The starting design was a nanobody against the ribosomal silencing factor RsfS from Moorellales, and it lay against the target with all three CDRs and part of its framework.

Target sequence: MSDILDLAQVVAKAALDKKARDVVILKMDDVTIITDYFVLCTATNRTQAQAIAGNIEHEMKDRDLKVLSREGLREATWILLDYGSVVIHIFQEDMRRFYDLETLWGDATKIEVETELIDF

Starting nanobody, numbered sequentially along the chain: QVQLQESGGGLVQPGGSLRLSCIASGRTSDIYIMGWFRQVPGKERTFVSGINLDNGNIYYVNSVKGRFTISRDRAKNTVYLQMNSLKPEDTAVYYCAAVLRSNLRTYWGQGTQVTVSS

The predicted pose of the binder on its target:
């Protein structure tokens, strides 16, 4: 398992810890050169979207990773966190449908979010 | 990359109308969303309306629904914002925005001032 995929999984789990819906990892390295993975998720409101973003940033800071760019944190209808090799999109439902990234990148492989069960 | 040029701002009385235009140039075939944000001094830019150019979906923030209409002219790479029933709280600098599908970055125009005052 690559270190970058491991990181995408950490992000996905951090989103799930804050009850994000429809958490999806897209493998982007076959369809673009600008990033390796997207992590998409849905929040039901502004407060949850901000909590998801905050939890992701906390997990990344614990690994000495700083976000390269943030967008949309205040309104939180669409939050983008850019870590270079992993880009996170946190949408409220109407905005998830408006952007429709999964259709835009329909050729990207969807990676299942790993369970919390750990190998021995 | 992409360049965006807004026009159509100005001073108008409450209840009045304005039509904003935004012309895109450069790598326009890579634009997947065009839209409008607005900014009041001392505050962050906030989303107003947008068109997804791939699927045709349109979004409006609740405070402008029924008053603002976004539209496009594909041949001219232009997006319009028809603003009706303007209120003092609509006073802001309005920015055109374009999102490129290749990098999902947002590109901004320089902004056009809209002032609604009695």
């Amino acid at each position: 398992m690559s270190d970058i995929l491991d990181l995408a999984q950490v992000v996905a789990k951090a989103a799930l810890d804050k009850k994000a819906r429809d958490v999806v990892i897209l493998k982007m390295d076959d369809v673009t050169i600008i990033t390796d993975y997207f992590v998409l998720c849905t929040a039901t409101n502004r407060t949850q979207a901000q909590a998801i973003a905050g939890n992701i940033e906390h997990e990344m800071k614990d690994r000495d990773l700083k976000v390269l760019s943030r967008e949309g944190l205040r309104e939180a209808t669409w939050i983008l966190l850019d870590y270079g090799s992993v880009v996170i999109h946190i949408f409220q439902e109407d905005m998830r449908r408006f952007y429709d990234l999964e259709t835009l990148w329909g050729d990207a492989t969807k990676i299942e979010v790993e369970t919390e069960l750990i190998d021995f | 990359q992409v360049q965006l040029q807004e026009s159509g701002g100005g001073l108008v009385q409450p209840g009045g109308s304005l039509r904003l235009s935004c012309i895109a140039s450069g790598r326009t075939s890579d634009i997947y969303i065009m839209g409008w944000f607005r900014q009041v001094p001392g505050k962050e830019r906030t989303f107003v309306s947008g068109i997804n150019l791939d699927n045709g979906n349109i979004y409006y923030v609740n405070s402008v629904k029924g008053r603002f209409t976004i539209s496009r002219d594909r041949a001219k790479n232009t997006v319009y914002l028809q603003m009706n029933s303007l209120k003092p709280e609509d006073t802001a600098v309005y920015y055109c925005a374009a999102v490129l599908r290749s990098n999902l970055r947002t590109y901004w125009g320089q902004g056009t001032q809209v002032t609604v005052s009695s």

All structures and binding changes here were predicted by computation, and none was measured. The binder's Tyr32, Ile33, Asn52 and Tyr59 gathered around the target's helical Phe98 and Tyr99, while framework residues 44, 46 and 47 met its loop at Arg74 and Glu75. In CDR3, Leu104 lay against target Phe38 and Leu101, and Arg105 formed a salt bridge with target Asp82. Each candidate was compared with the reference, meaning the best design up to that point.

With p.Ile58Thr applied, binding to the target was presumably reduced. Ile58 in CDR2 had only grazed target Phe98, and the threonine variant could not be placed reliably. So faint a contact does not explain the loss.

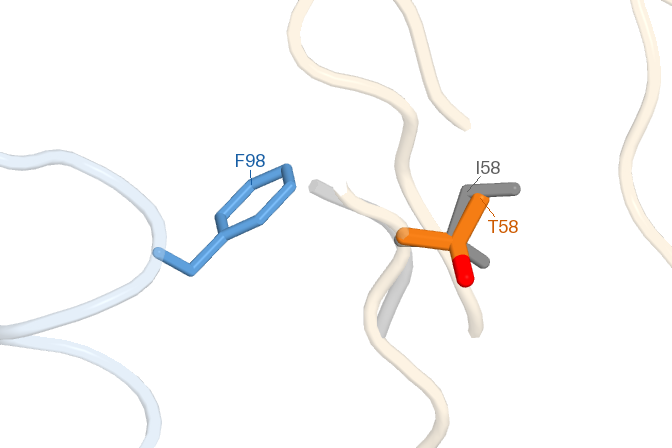
The p.Ile58Thr swap beside target Phe98, with the old side chain gray, the new one orange and target residues blue. The close-ups each come from a single predicted structure, whose polar contacts are dashed; some don't hold up in repeat predictions, and the text doesn't count them.

The p.Tyr59Phe variant bound the target about equally, probably. Phenylalanine kept this CDR2 position against target Asp94, Met95 and Phe98, suggesting that the hydroxyl added little. The reference was unchanged.

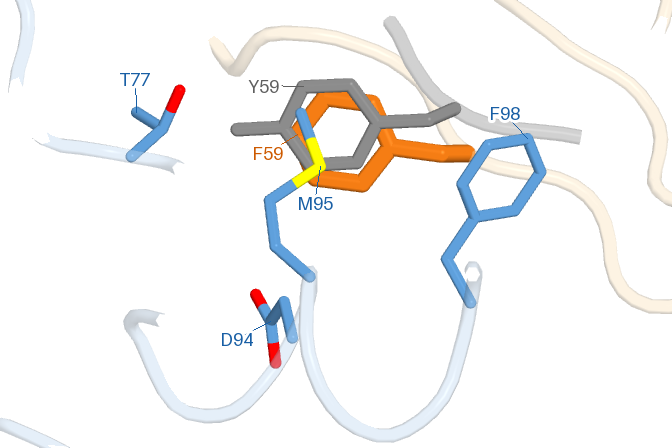
The p.Tyr59Phe swap with target Thr77, Asp94, Met95 and Phe98.

With p.Tyr59Ser in place, predicted binding stayed level. Serine gave up target Asp94 and Met95 and touched only Phe98, so even the ring seemed dispensable in this pose. Tyr59 was retained.

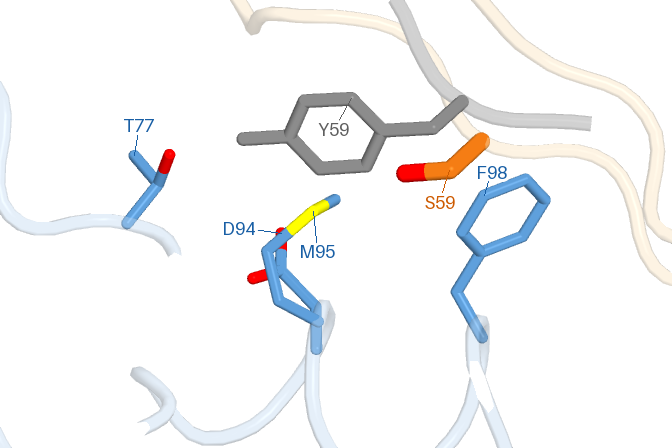
The p.Tyr59Ser swap with target Thr77, Asp94, Met95 and Phe98.

With p.Gly50Ala applied, binding was presumably weakened. Gly50 in CDR2 had made marginal contact with target Phe98, and alanine left the binding position uncertain. There may have been no room for a methyl group, though the contacts do not establish that.

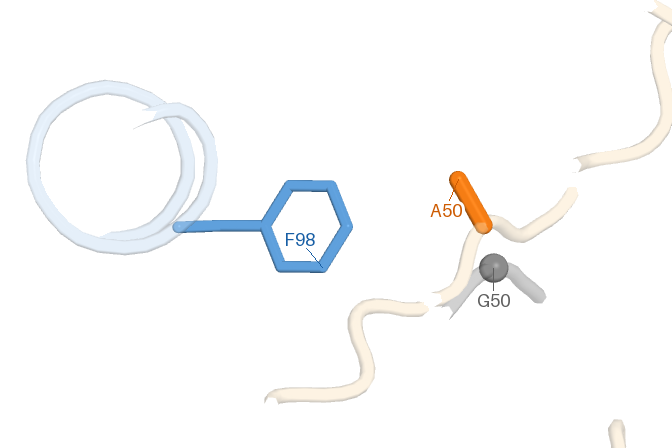
The p.Gly50Ala swap near target Phe98.

The p.Thr106Leu variant bound the target better, probably. Thr106 in CDR3 had no consistent partner, whereas leucine reached Trp78 and Leu80 on the target's strands, a hydrophobic surface suited to a longer, nonpolar side chain. The pose shifted too. Binder Phe47 met target Trp78, Arg45 formed a salt bridge with target Glu71, and Glu44 hydrogen-bonded to the backbone of target Leu73, while Asn57 lost its bond to the backbone of target Arg97. The gain may have come from this whole rearrangement, and the candidate became the reference.

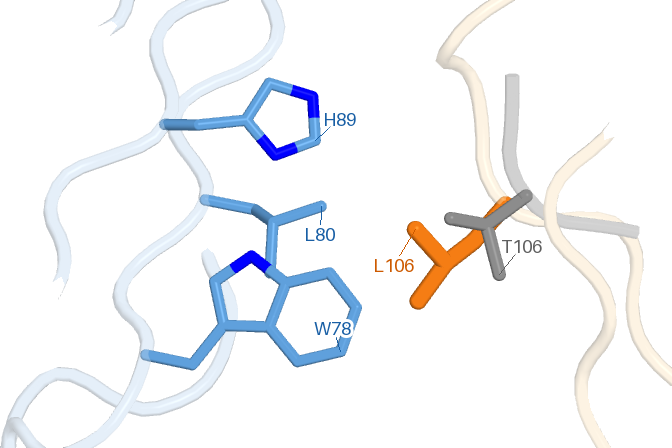
The p.Thr106Leu swap with target Trp78, Leu80 and His89, the old binder laid onto the new pose.

With p.Leu104Phe in place, predicted binding fell sharply. In the new reference, the binder's Leu104 nestled among the target's Met28, Phe38 and Leu104, and its backbone hydrogen-bonded to target His89. Phenylalanine yielded no dependable pose, perhaps because a rigid ring was too bulky for that space.

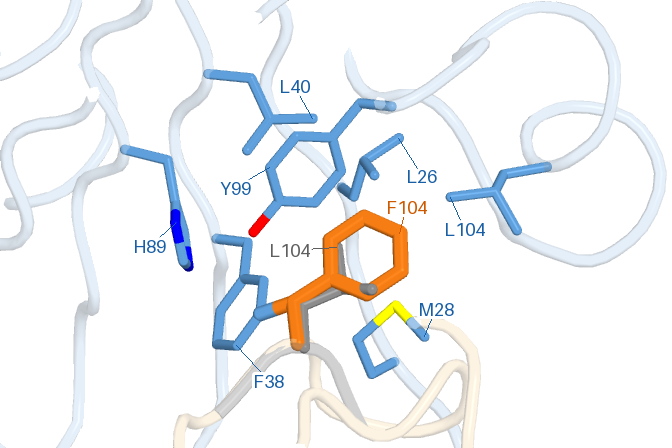
The p.Leu104Phe swap among target Met28, Phe38, His89 and Leu104.

With p.Leu104Val applied, binding was presumably much reduced, and the complex was again poorly defined. Valine is nonpolar but shorter and branched next to the backbone, so it may not have reached the target residues that leucine touched. Hydrophobicity alone seemed insufficient.

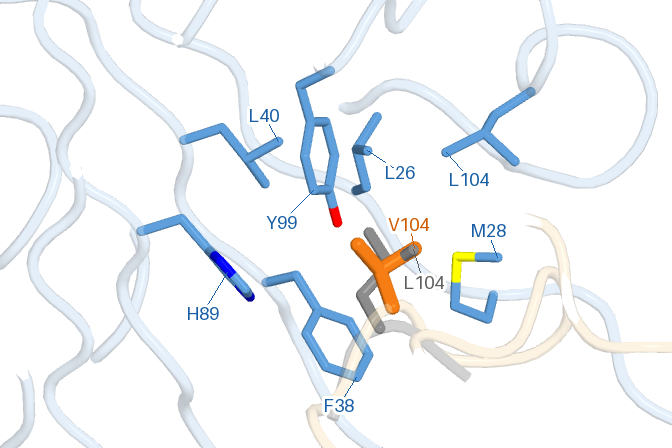
The p.Leu104Val swap among target Met28, Phe38, His89 and Leu104, the variant laid onto the earlier pose.

The p.Leu106Asn variant bound the target worse, probably. The polar amide lost leucine's hold on target Trp78 and Leu80 and found no stable replacement. The binder slid toward its original arrangement, regaining the Asn57 bond and a contact between Phe47 and target Phe98, but losing what Glu44, Arg45 and Phe47 had gained with Leu106.

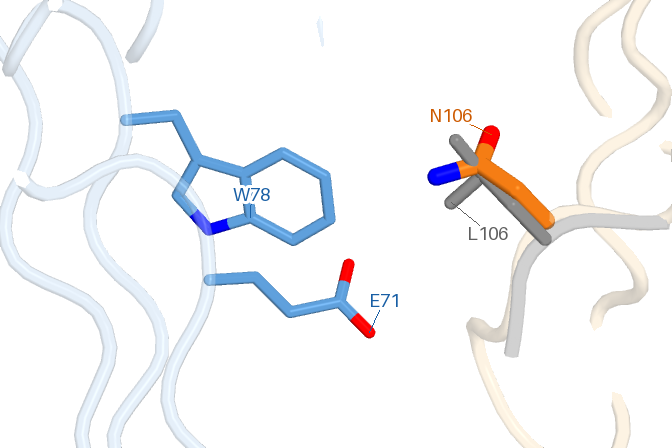
The p.Leu106Asn swap with target Glu71 and Trp78, the old binder laid onto the new pose.

With p.Leu106Arg in place, predicted binding fell. Arginine still touched target Trp78 and made its own salt bridge with Glu71, but it left Leu80. The same framework contacts disappeared as with asparagine, including the bridge from binder Arg45 to target Glu71. Both results suggested that a nonpolar residue at 106 held the shifted pose, so Leu106 stayed.

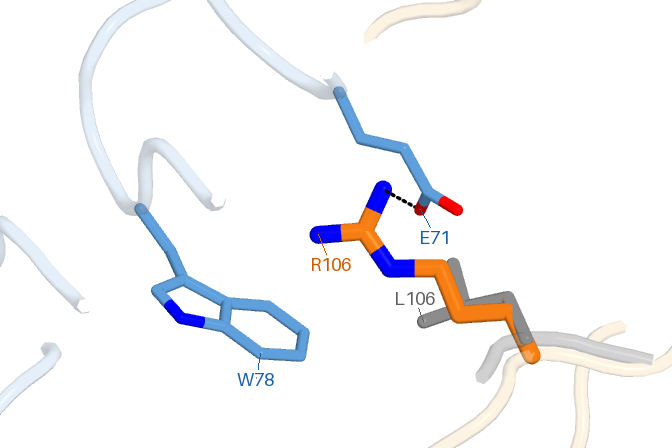
The p.Leu106Arg swap with target Glu71 and Trp78, the old binder laid onto the new pose.

With p.Leu104Thr applied, binding was presumably far weaker, and no trustworthy placement emerged. Threonine resembles valine in shape and brings a hydroxyl to the largely nonpolar site around target Met28 and Phe38. Together, the swaps at 104 pointed to a need for leucine's particular length and shape.

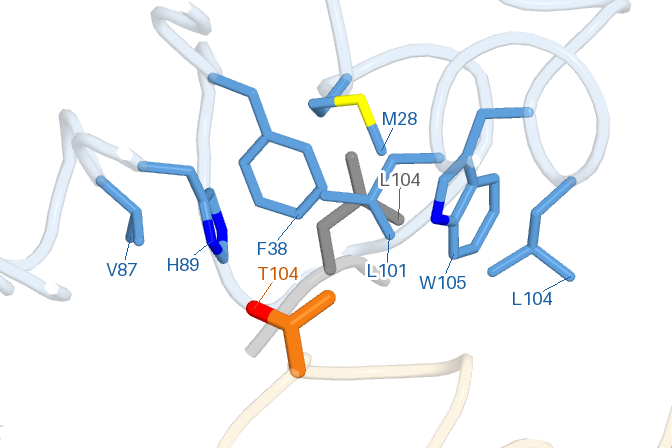
The p.Leu104Thr swap among target Met28, Phe38, His89 and Leu104.

The p.Arg105His variant bound the target far worse, probably. Binder Arg105 had formed salt bridges with target Asp36 and Asp82 and a hydrogen bond to the backbone of Gly84. Histidine, shorter and mostly uncharged, merely brushed Asp82 and Val87. This acidic patch appeared to need both reach and positive charge.

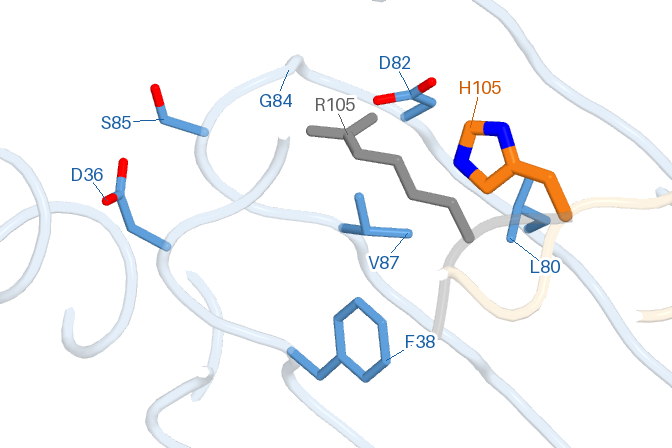
The p.Arg105His swap with target Asp36, Asp82, Gly84 and Val87.

With p.Asn103Val in place, predicted binding fell steeply. Asn103 in CDR3 had only skimmed target Met28 and Phe38, yet the valine variant had no convincing pose. The contacts do not account for this, although asparagine can adopt backbone angles that valine resists and may have shaped the loop.

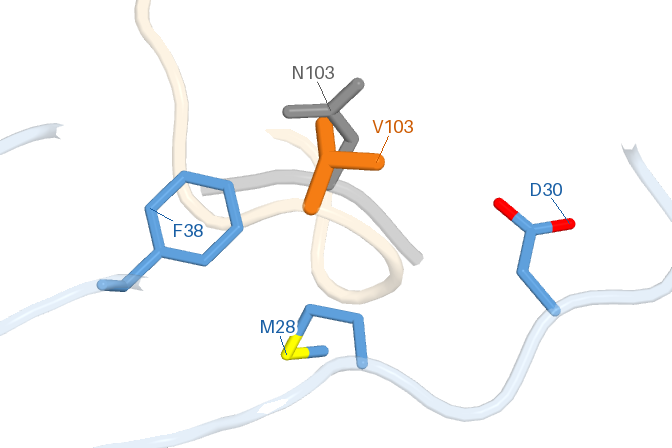
The p.Asn103Val swap with target Met28, Asp30 and Phe38, the variant laid onto the earlier pose.

With p.Tyr32His applied, binding was presumably enhanced. Like tyrosine, histidine at this CDR1 position rested against target Tyr99 and Leu104 and hydrogen-bonded to the Tyr99 backbone, though it dropped the bonds to target Thr103 and the Asp100 backbone. Elsewhere, binder Val99 gained contact with target Tyr99, and binder Leu104 with target Leu40. The smaller ring may have let CDR3 settle closer. This candidate, carrying Leu106 as well, became the reference.

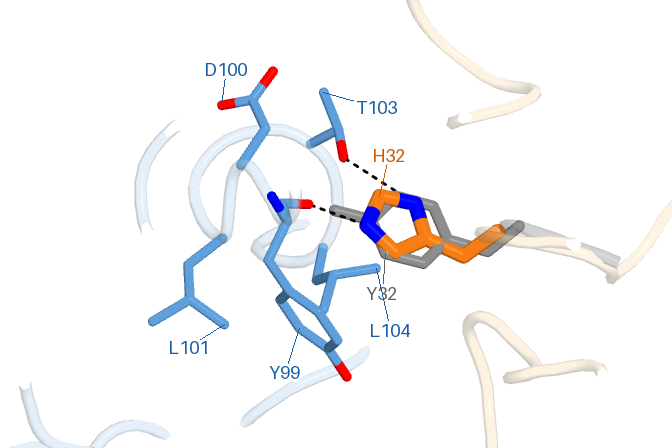
The p.Tyr32His swap with target Tyr99, Asp100, Thr103 and Leu104.

The p.Arg105Gly variant bound the target much worse, probably. Arginine's links to target Asp36, Asp82, Gly84 and Val87 all vanished, leaving a faint touch on Phe38. Binder His32 and Asn52 each lost an interaction with target Tyr99, and binder Leu104 left target Leu40. A new contact between binder Thr46 and target Gly72 did not compensate. As with histidine, losing the charged anchor was the likely cause.

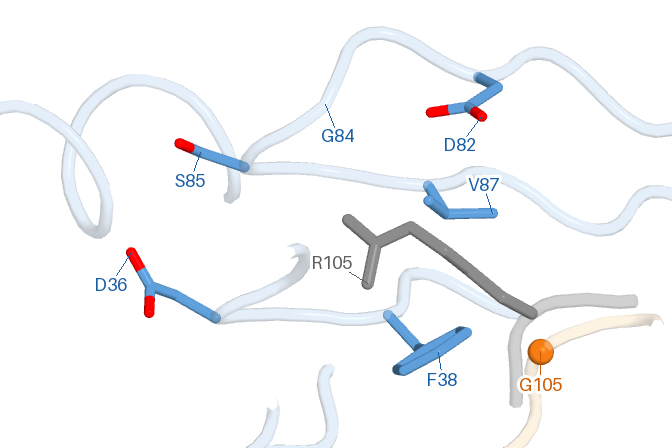
The p.Arg105Gly swap with target Asp36, Phe38, Asp82, Gly84 and Val87.

With p.Leu106Phe in place, predicted binding stayed level. Leucine in this reference lay against target Leu80, while phenylalanine also covered Trp78 and Glu71. The site apparently accepted either large hydrophobic residue, but wider contact brought no clear benefit and Leu106 was kept.

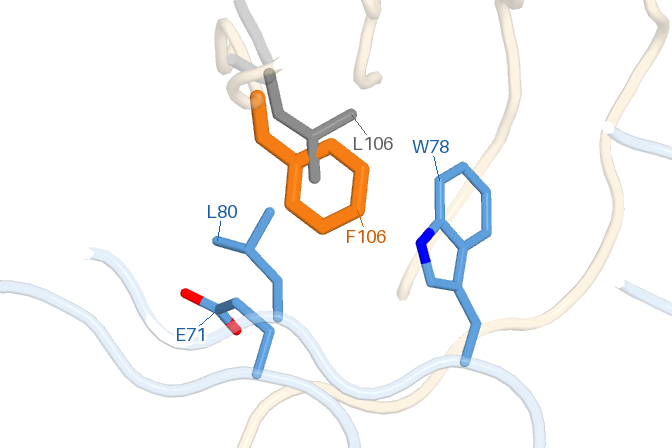
The p.Leu106Phe swap with target Glu71, Trp78 and Leu80.

With p.Asn57Ser applied, binding was presumably improved. Both residues at this CDR2 position only grazed target Phe98, so local contacts do not explain the gain. Farther away, binder Thr46 met target Gly72 and Leu106 recovered target Trp78, while Arg105 lost its contact with target Val87. A subtle reseating may have been responsible, and the candidate became the reference.

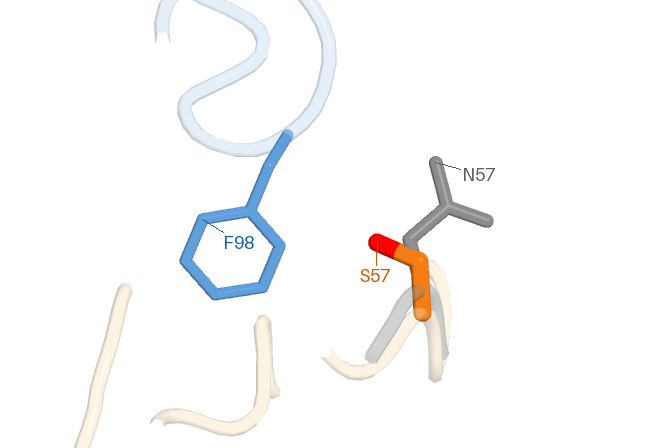
The p.Asn57Ser swap near target Phe98.

The best design overall was therefore p.Tyr32His+p.Asn57Ser+p.Thr106Leu. It was predicted to bind far better than the start, although its modelled interface was only moderately confident.

Final nanobody: QVQLQESGGGLVQPGGSLRLSCIASGRTSDIHIMGWFRQVPGKERTFVSGINLDNGSIYYVNSVKGRFTISRDRAKNTVYLQMNSLKPEDTAVYYCAAVLRSNLRLYWGQGTQVTVSS

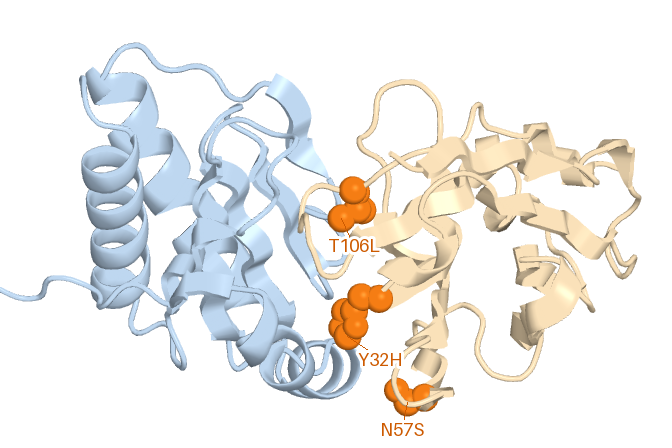
The whole final complex, with the target pale blue, the binder pale orange and the side chains that differ from the start as orange spheres.

The predictions favored a binder anchored by three consecutive CDR3 residues. Position 104 needed leucine among the target's Met28, Phe38, Leu40 and Leu104, and position 105 needed arginine's long, positive side chain at target Asp36 and Asp82. Position 106 did best with leucine or phenylalanine over target Trp78 and Leu80, with leucine accompanying a pose that brought framework Arg45 to target Glu71. Around the target's Phe98 and Tyr99, the smaller polar residues His32 and Ser57 were preferred, while position 59 was tolerant in the starting pose.

The predictions argued against an aromatic or short, branched residue at 104, removing the charge at 105, and a polar or charged residue at 106. They also favored keeping the binder's Gly50, Ile58 and Asn103, where the single swap tried at each lowered predicted binding even though the original residue had hardly touched the target.